# Shaping a minibinder against Nup85, side chain by side chain

Our target is the nuclear pore complex protein Nup85 from Ditrysia, possibly a single domain of it: MFVQTPALAVKISSQTVCAIKSAYHLSGNRIGSALAWAVRGGSARAARRAAQRALLQYTREGTLPAADALLTIGPHMLLADQLVFLAKYCEFHRLYKNRDFKAAGKLLISLLTSKITPDYFWETLLLDTLPLLESDTVIFSAEETCDTMALLAHKGRSLSEEKTELLRLALVRNLARASLAPSEE

Our starting design is a minibinder of 69 residues: AYERDERILRAARKYQKLYKKFKKKLRKIEDIPSSSSDDDDTKKFVKKITKILKELAKIIFDAVMKRLQ

Structure prediction before any mutation:
Amino acid sequence: MFVQTPALAVKISSQTVCAIKSAYHLSGNRIGSALAWAVRGGSARAARRAAQRALLQYTREGTLPAADALLTIGPHMLLADQLVFLAKYCEFHRLYKNRDFKAAGKLLISLLTSKITPDYFWETLLLDTLPLLESDTVIFSAEETCDTMALLAHKGRSLSEEKTELLRLALVRNLARASLAPSEE
Amino acid sequence: AYERDERILRAARKYQKLYKKFKKKLRKIEDIPSSSSDDDDTKKFVKKITKILKELAKIIFDAVMKRLQ
Repeated sequence: MFVQTPALAVKISSQTVCAIKSAYHLSGNRIGSALAWAVRGGSARAARRAAQRALLQYTREGTLPAADALLTIGPHMLLADQLVFLAKYCEFHRLYKNRDFKAAGKLLISLLTSKITPDYFWETLLLDTLPLLESDTVIFSAEETCDTMALLAHKGRSLSEEKTELLRLALVRNLARASLAPSEE
Repeated sequence: AYERDERILRAARKYQKLYKKFKKKLRKIEDIPSSSSDDDDTKKFVKKITKILKELAKIIFDAVMKRLQ
């Protein structure tokens, strides 16, 4: 039987309080606050829950909560895979809004090919490629286009046939542009 | 890998050429005031070509996927 020291007991109590505060804010749908408390307490579980809530809200409502707080989180994003994914996805939206489409495309491909993409987010991520594939300039290379085609086939099985057809059209068109006539861009 | 398959590249060239012709015809149709049965025939033509483009895109997509596996 190990005797707990006062310092160890205080540390466990502080981490527990932060996790409780994270859960409290999450129950009130204050996702930015929930993330902040999860990071402060070093709780991977609390951070994952808050990040998952933010990503699920985006799939349902099209709004990405806590984006401002995530821009400055830095190395603390490594606390949980879904927090890393959320932070990078927020950066993708920032780049796209600023019309940096080449950088946005590179980041989106990185997310598509990452091992940290949540299973529930594949439809959203694949559909995000449409505006870039339909851009006046060629954003995705031929190789990147083929990688996305493979991901549509393997990860896009829950997409409606209508959305799958839109993606196939855009991907094949971009394959032709990227492979055949770069000077026509 | 797929970039070396001349059959896929040839089909992609045909797809892009057909797509460009289709878009050019769509622009001409959009410039014409709609008020006649000719508009109905034109809409049927556009719908038919759209279906062909979707079918060709699926054929090319499937060919690329087979090559990647």

The site is a helical surface of the target, formed by residues from A142 to A153 and from E165 to L180. It mixes nonpolar side chains with charged ones. Every structure and binding outcome here comes from computational prediction, and none has been measured.

The starting design has no reliable placement on the target. At each step, we change the running best and compare the variant with it.

## 1. L53Q

We begin in the binder's second helix with L53Q, and predicted binding is weaker. Neither version settles into a trustworthy pose, so contacts cannot explain the difference. Glutamine puts a polar amide where leucine offers only hydrocarbon, which may disturb the binder's own packing. The starting design remains the running best.

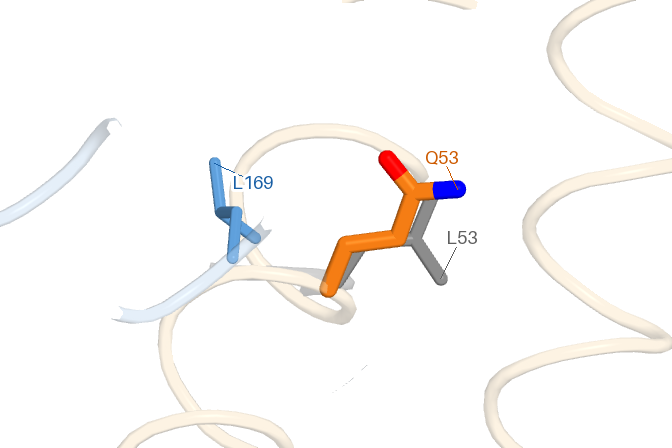
L53Q near the target's L169, with the old side chain in gray, the new one in orange and target residues in blue. Dashes in these pictures mark polar contacts in a single prediction; the description keeps to bonds found in a majority of the models.

## 2. F61W

Further along that helix comes F61W, which is expected to make a stronger binder. Where the phenylalanine version has no dependable pose, we now see tryptophan resting against the target's M149, L152, R168, L171 and V172.

Those residues come from both stretches of the site. The larger indole ring plausibly spans them better, covering nonpolar side chains and perhaps the hydrocarbon part of the arginine. We carry W61 forward.

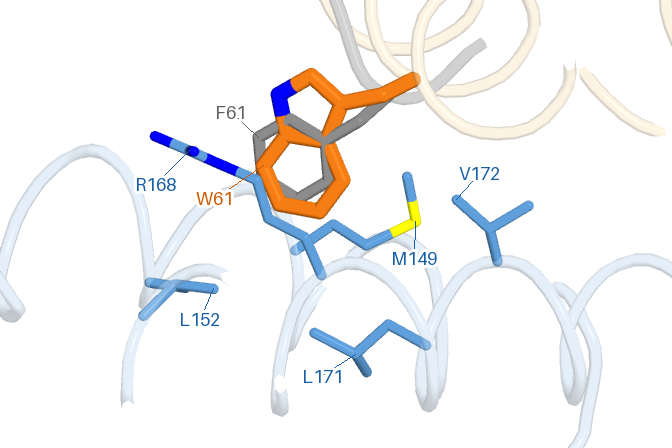
F61W with the target's M149, L152, R168, L171 and V172.

## 3. Y2D

Now take Y2D, in the loop at the start of the binder. Predicted binding weakens. The tyrosine makes no consistent contact with the target, yet with aspartate the placement of the whole binder becomes uncertain. Lost contacts therefore give us no explanation, although a new negative charge may be unwelcome near the target's E143 and E144. Y2 stays.

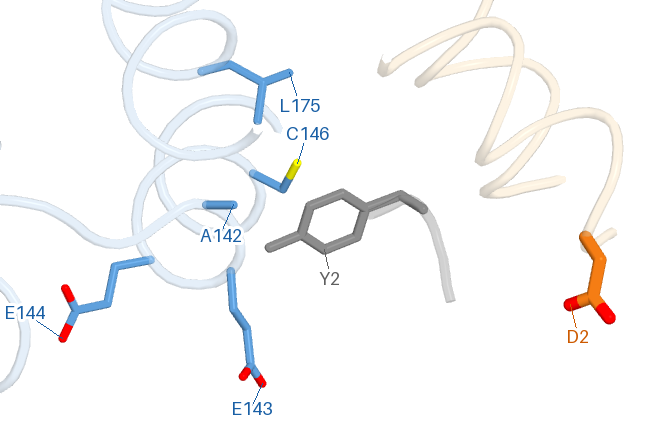
Y2D laid onto the earlier design's pose, with the target's A142, E143, E144, C146 and L175.

## 4. Y15E

In the first helix, Y15E gives a design expected to be a weaker binder. The tyrosine lies against the target's R173, while the glutamate variant cannot be placed reliably. You might expect an acid to suit a neighboring arginine, but the ring's broad surface seems to be worth more here than a possible charge pair. We keep the tyrosine.

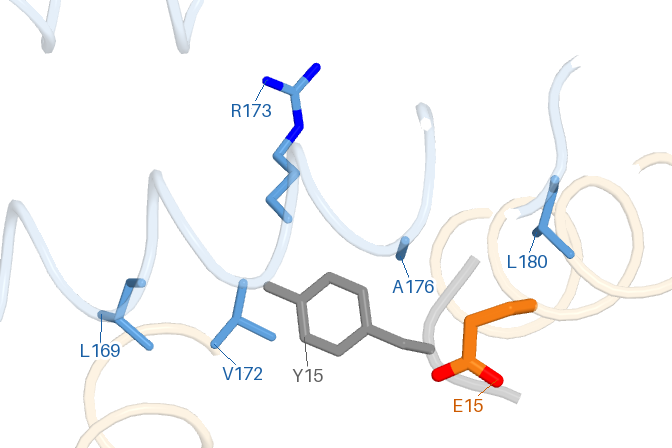
Y15E laid onto the earlier design's pose, with the target's L169, V172, R173, A176 and L180.

## 5. A12T

A turn earlier in the same helix, we try A12T, and predicted binding is weaker. The binder's alanine touches the target's A176, and with threonine there is no longer a well-defined pose. One possible reason is that threonine brings a hydroxyl up to a methyl side chain, which cannot offer it a hydrogen bond. The running best is unchanged.

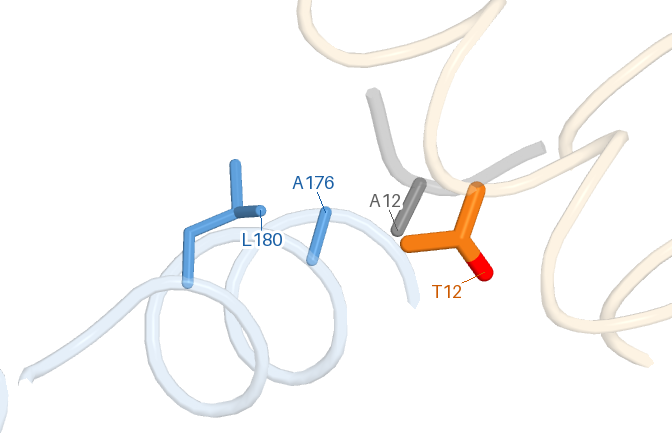
A12T with the target's A176 and L180.

## 6. Q16H and Y19D

Two substitutions arrive together in the first helix, Q16H and Y19D, and the result is expected to be a stronger binder. Glutamine 16 contacts the target's A176 and L180, whereas histidine retains only L180. Tyrosine 19 leans on the target's R173 and hydrogen bonds to it, and aspartate replaces that arrangement with a salt bridge. The binder's K23 also ends up near R173, positive beside positive.

The salt bridge is an appealing explanation, but neither substitution is tested alone, so we cannot divide the credit. Both join the running best.

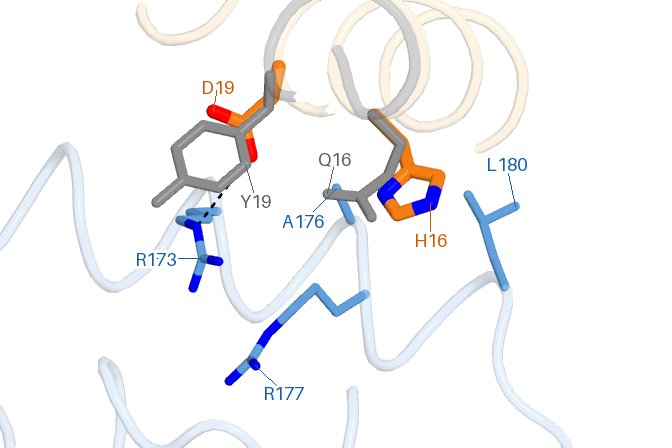
Q16H and Y19D with the target's R173, A176, R177 and L180.

## 7. L68M

Near the end of the second helix, L68M leaves predicted binding about the same. Leucine touches the target's A150, and the longer, more flexible methionine reaches C146 as well. Both side chains are nonpolar and similar in volume, so they probably serve this edge of the site equally well. We stay with leucine.

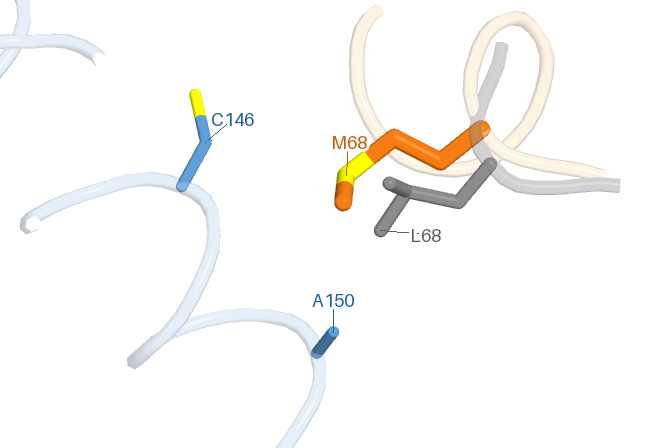
L68M with the target's C146 and A150.

## 8. K54R

With K54R, in the second helix, predicted binding is essentially unchanged. Lysine and arginine both rest against the target's L169. Each carries a positive charge at the end of a hydrocarbon stalk, and exchanging one for the other appears to preserve whatever this position contributes. K54 remains.

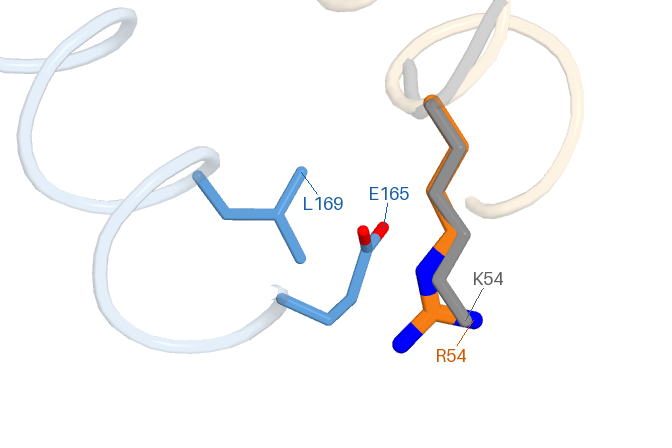
K54R with the target's E165 and L169.

## 9. K44A

Earlier in the second helix, K44A makes no appreciable difference to predicted binding. Neither the lysine nor the alanine is in regular contact with the target. Alanine is comfortable in a helix, and removing a charge away from the interface seems to cost little and gain little. The substitution is left behind.

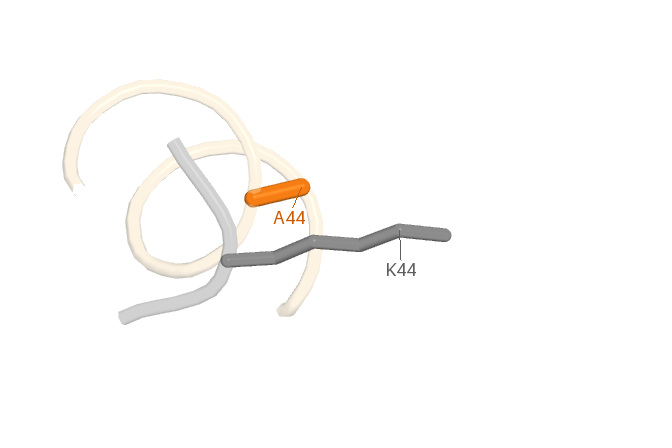
K44A, with no target residue close enough to be drawn.

## 10. Y15F

We return to binder position 15 with Y15F, and predicted binding is stronger. In the running best, tyrosine contacts the target's V172 and R173. Phenylalanine keeps these and adds L169. Elsewhere, the binder's D19 now nestles against R173, while its K54 loses contact with L169.

All we have removed is a hydroxyl. A wholly nonpolar ring probably sits more comfortably beside leucine and valine, with no polar group to accommodate. F15 goes forward.

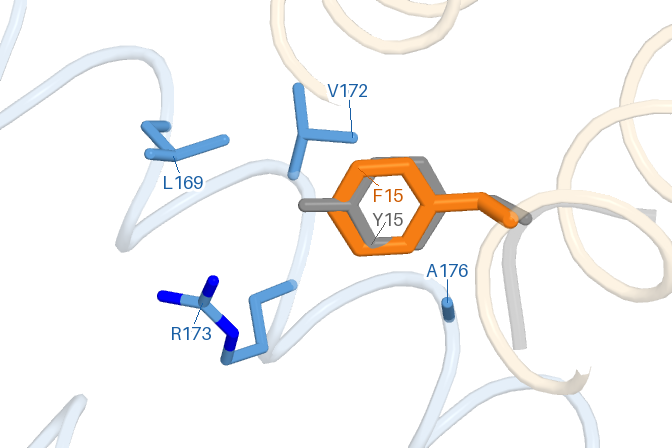
Y15F with the target's L169, V172, R173 and A176.

## 11. F15A

At the same position, F15A is expected to produce a much weaker binder. A ring lying across the target's L169, V172 and R173 shrinks to a methyl group, and the binder no longer finds a reliable pose. Taken with the glutamate and tyrosine versions, this suggests that the position needs both bulk and nonpolar character. We hold on to F15.

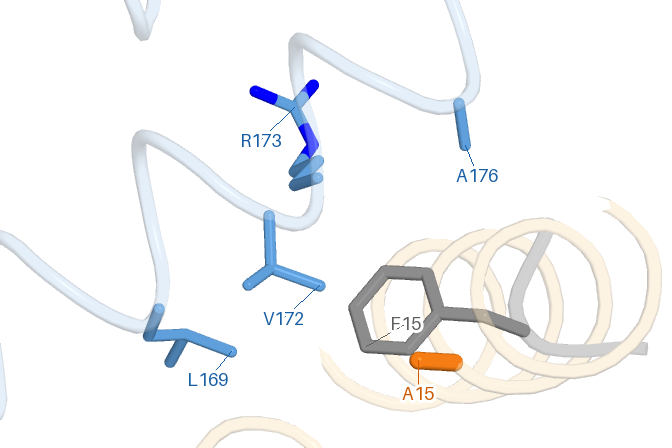
F15A with the target's L169, V172, R173 and A176.

## 12. K54Y and V64Y

Next we put two tyrosines into the second helix, K54Y and V64Y, and predicted binding is far weaker. Beforehand, K54 only grazes the target's E165, and V64 fits against C146 and M149. Afterward, the pose is too uncertain to read.

A tyrosine might crowd the space that valine occupies, or losing a positive charge near E165 might matter. With both changed at once, we cannot tell, and neither is kept.

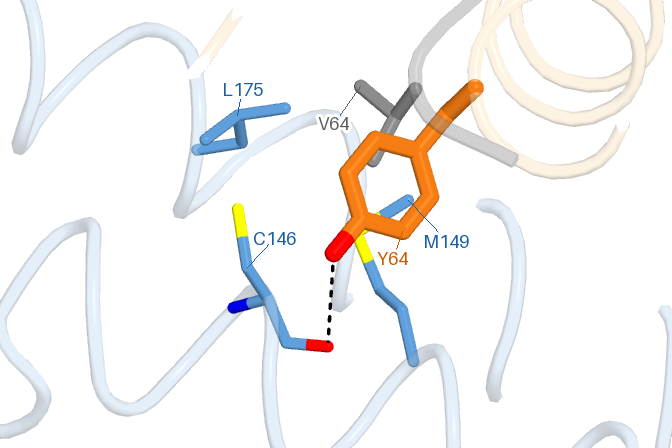
V64Y with the target's C146, M149 and L175.

## 13. L68M

Here is L68M again, now in a binder carrying F15, and predicted binding stays about level. Leucine just brushes the target's C146 and A150, while methionine makes fuller contact with both. As in step 7, closer contact at this end of the helix brings no clear benefit, so L68 stays.

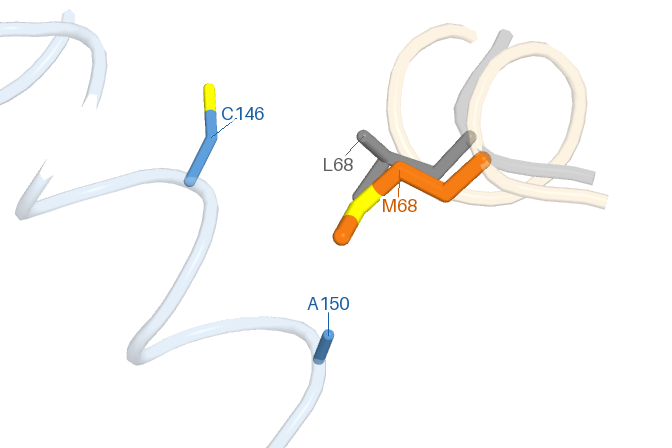
L68M in the F15 design, with the target's C146 and A150.

## 14. I60L

The substitution I60L, in the second helix, is expected to make a weaker binder. Isoleucine contacts the target's V172, and leucine contacts both V172 and L175, so the contacts alone do not account for the loss. These side chains are isomers that branch at different carbons, and isoleucine's shape may fit better here or within the binder itself. We retain I60.

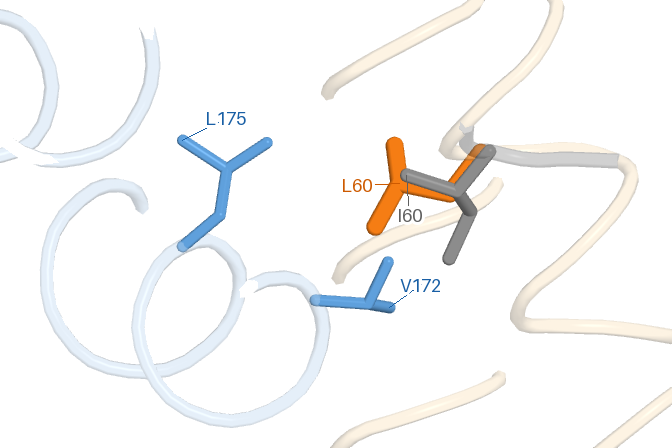
I60L with the target's V172 and L175.

## 15. L53N

Back at binder position 53, L53N makes predicted binding much weaker. Both leucine and asparagine only skim the target's L169, so the interface shows no obvious cause. Asparagine is polar and a poor helix former. Since glutamine is also unfavorable here, we might infer that leucine helps hold the binder in shape. The running best keeps it.

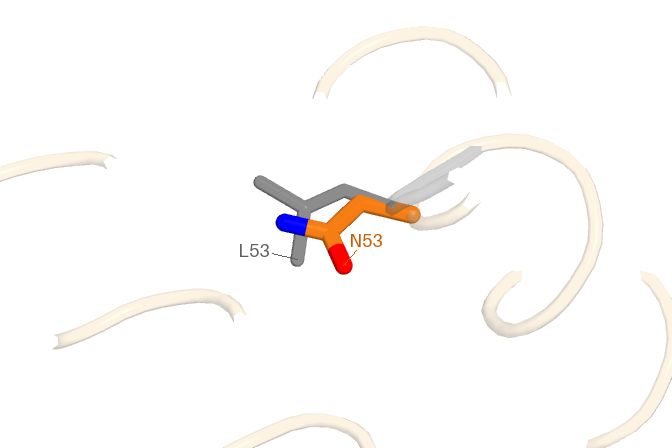
L53N, with no target residue close enough to be drawn.

## 16. A12I

Now consider A12I, in the first helix. This design is expected to be a stronger binder. Alanine touches only the target's A176, while isoleucine extends to L180 too. Other binder residues gain as well: H16 meets A176, and Y2 settles against L175 and forms a hydrogen bond with S179.

Compare threonine in step 5. Both side chains branch close to the backbone, but isoleucine is longer and entirely nonpolar, which probably suits this alanine and leucine surface. The two are tested in different backgrounds, so the comparison is only suggestive. We adopt I12.

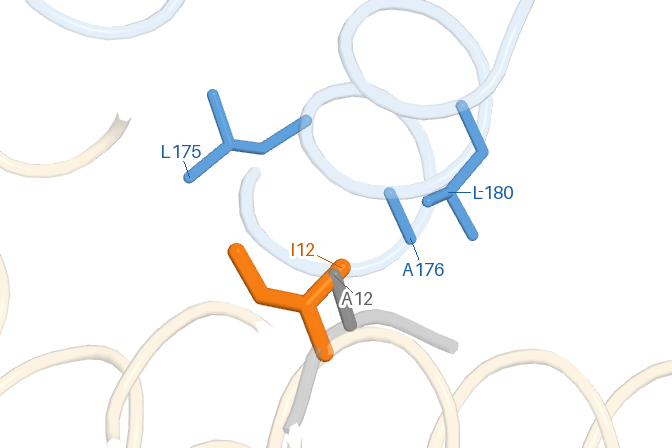
A12I with the target's L175, A176 and L180.

## 17. L53Y

With L53Y, in the second helix, predicted binding is far weaker. Leucine makes only glancing contact with the target's L169 and R173, and tyrosine presses more firmly on L169. Other contacts disappear, however: the binder's H16 leaves A176, K23 leaves R173, and K54 leaves E165.

The bulky ring may shift how the helices sit. Glutamine, asparagine and tyrosine all fall short here, which suggests that leucine's size and nonpolar character together support the binder's geometry. L53 stays.

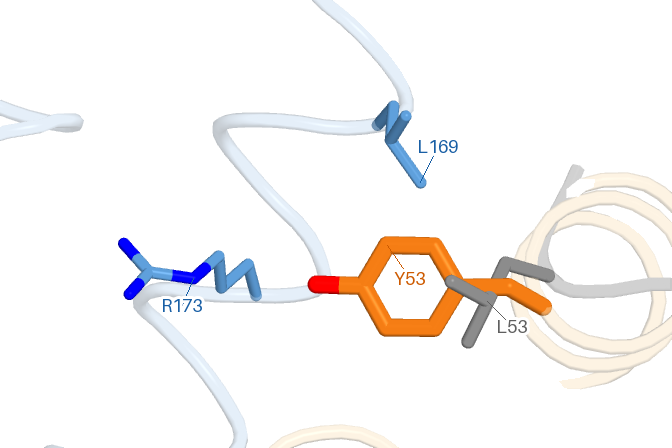
L53Y with the target's L169 and R173.

## The resulting design

The overall best is the design from step 16, carrying A12I, Y15F, Q16H, Y19D and F61W. It is expected to be a far stronger binder than the starting design, and its interface is modelled with confidence.

Its sequence is: AYERDERILRAIRKFHKLDKKFKKKLRKIEDIPSSSSDDDDTKKFVKKITKILKELAKIIWDAVMKRLQ

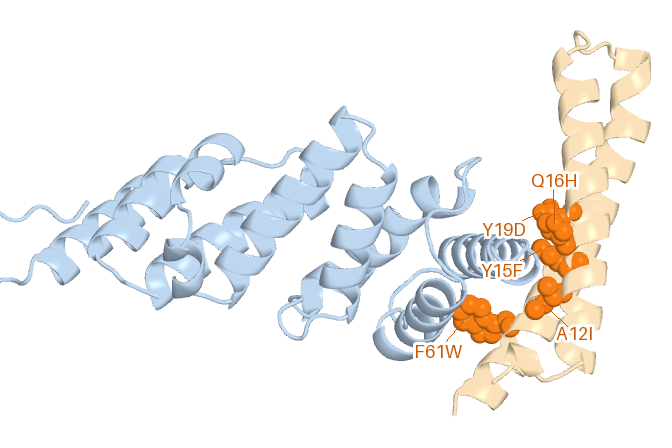
The final complex, with the target in pale blue, the binder in pale orange and the side chains that differ from the start as orange spheres.

## What this target wants from a binder

The predictions favor a nonpolar center supplied by both binder helices. At binder position 61, they favor tryptophan, spanning the target's M149, L152, R168, L171 and V172. Position 15 does best with phenylalanine over L169, V172 and R173, and position 12 with isoleucine against A176 and L180. Isoleucine is also preferred to leucine at 60, beside V172. The binder's A57, V64 and M65 extend this surface, though none is tested alone.

Around that center, the modelled interface has complementary charges: the binder's D19 pairs with the target's R173, and its K54 with E165. The favored design combines D19 with H16, which lies along the target's A176, R177 and L180. It also keeps tyrosine at position 2, reaching C146, L175 and S179. There is some latitude in arginine at 54, methionine at 68 and alanine at 44.

The predictions argue against threonine at 12, glutamate or alanine at 15, aspartate at 2, and tyrosines at 54 and 64 together. They also favor leaving L53 alone: although it scarcely meets the target, every replacement tried there weakens predicted binding.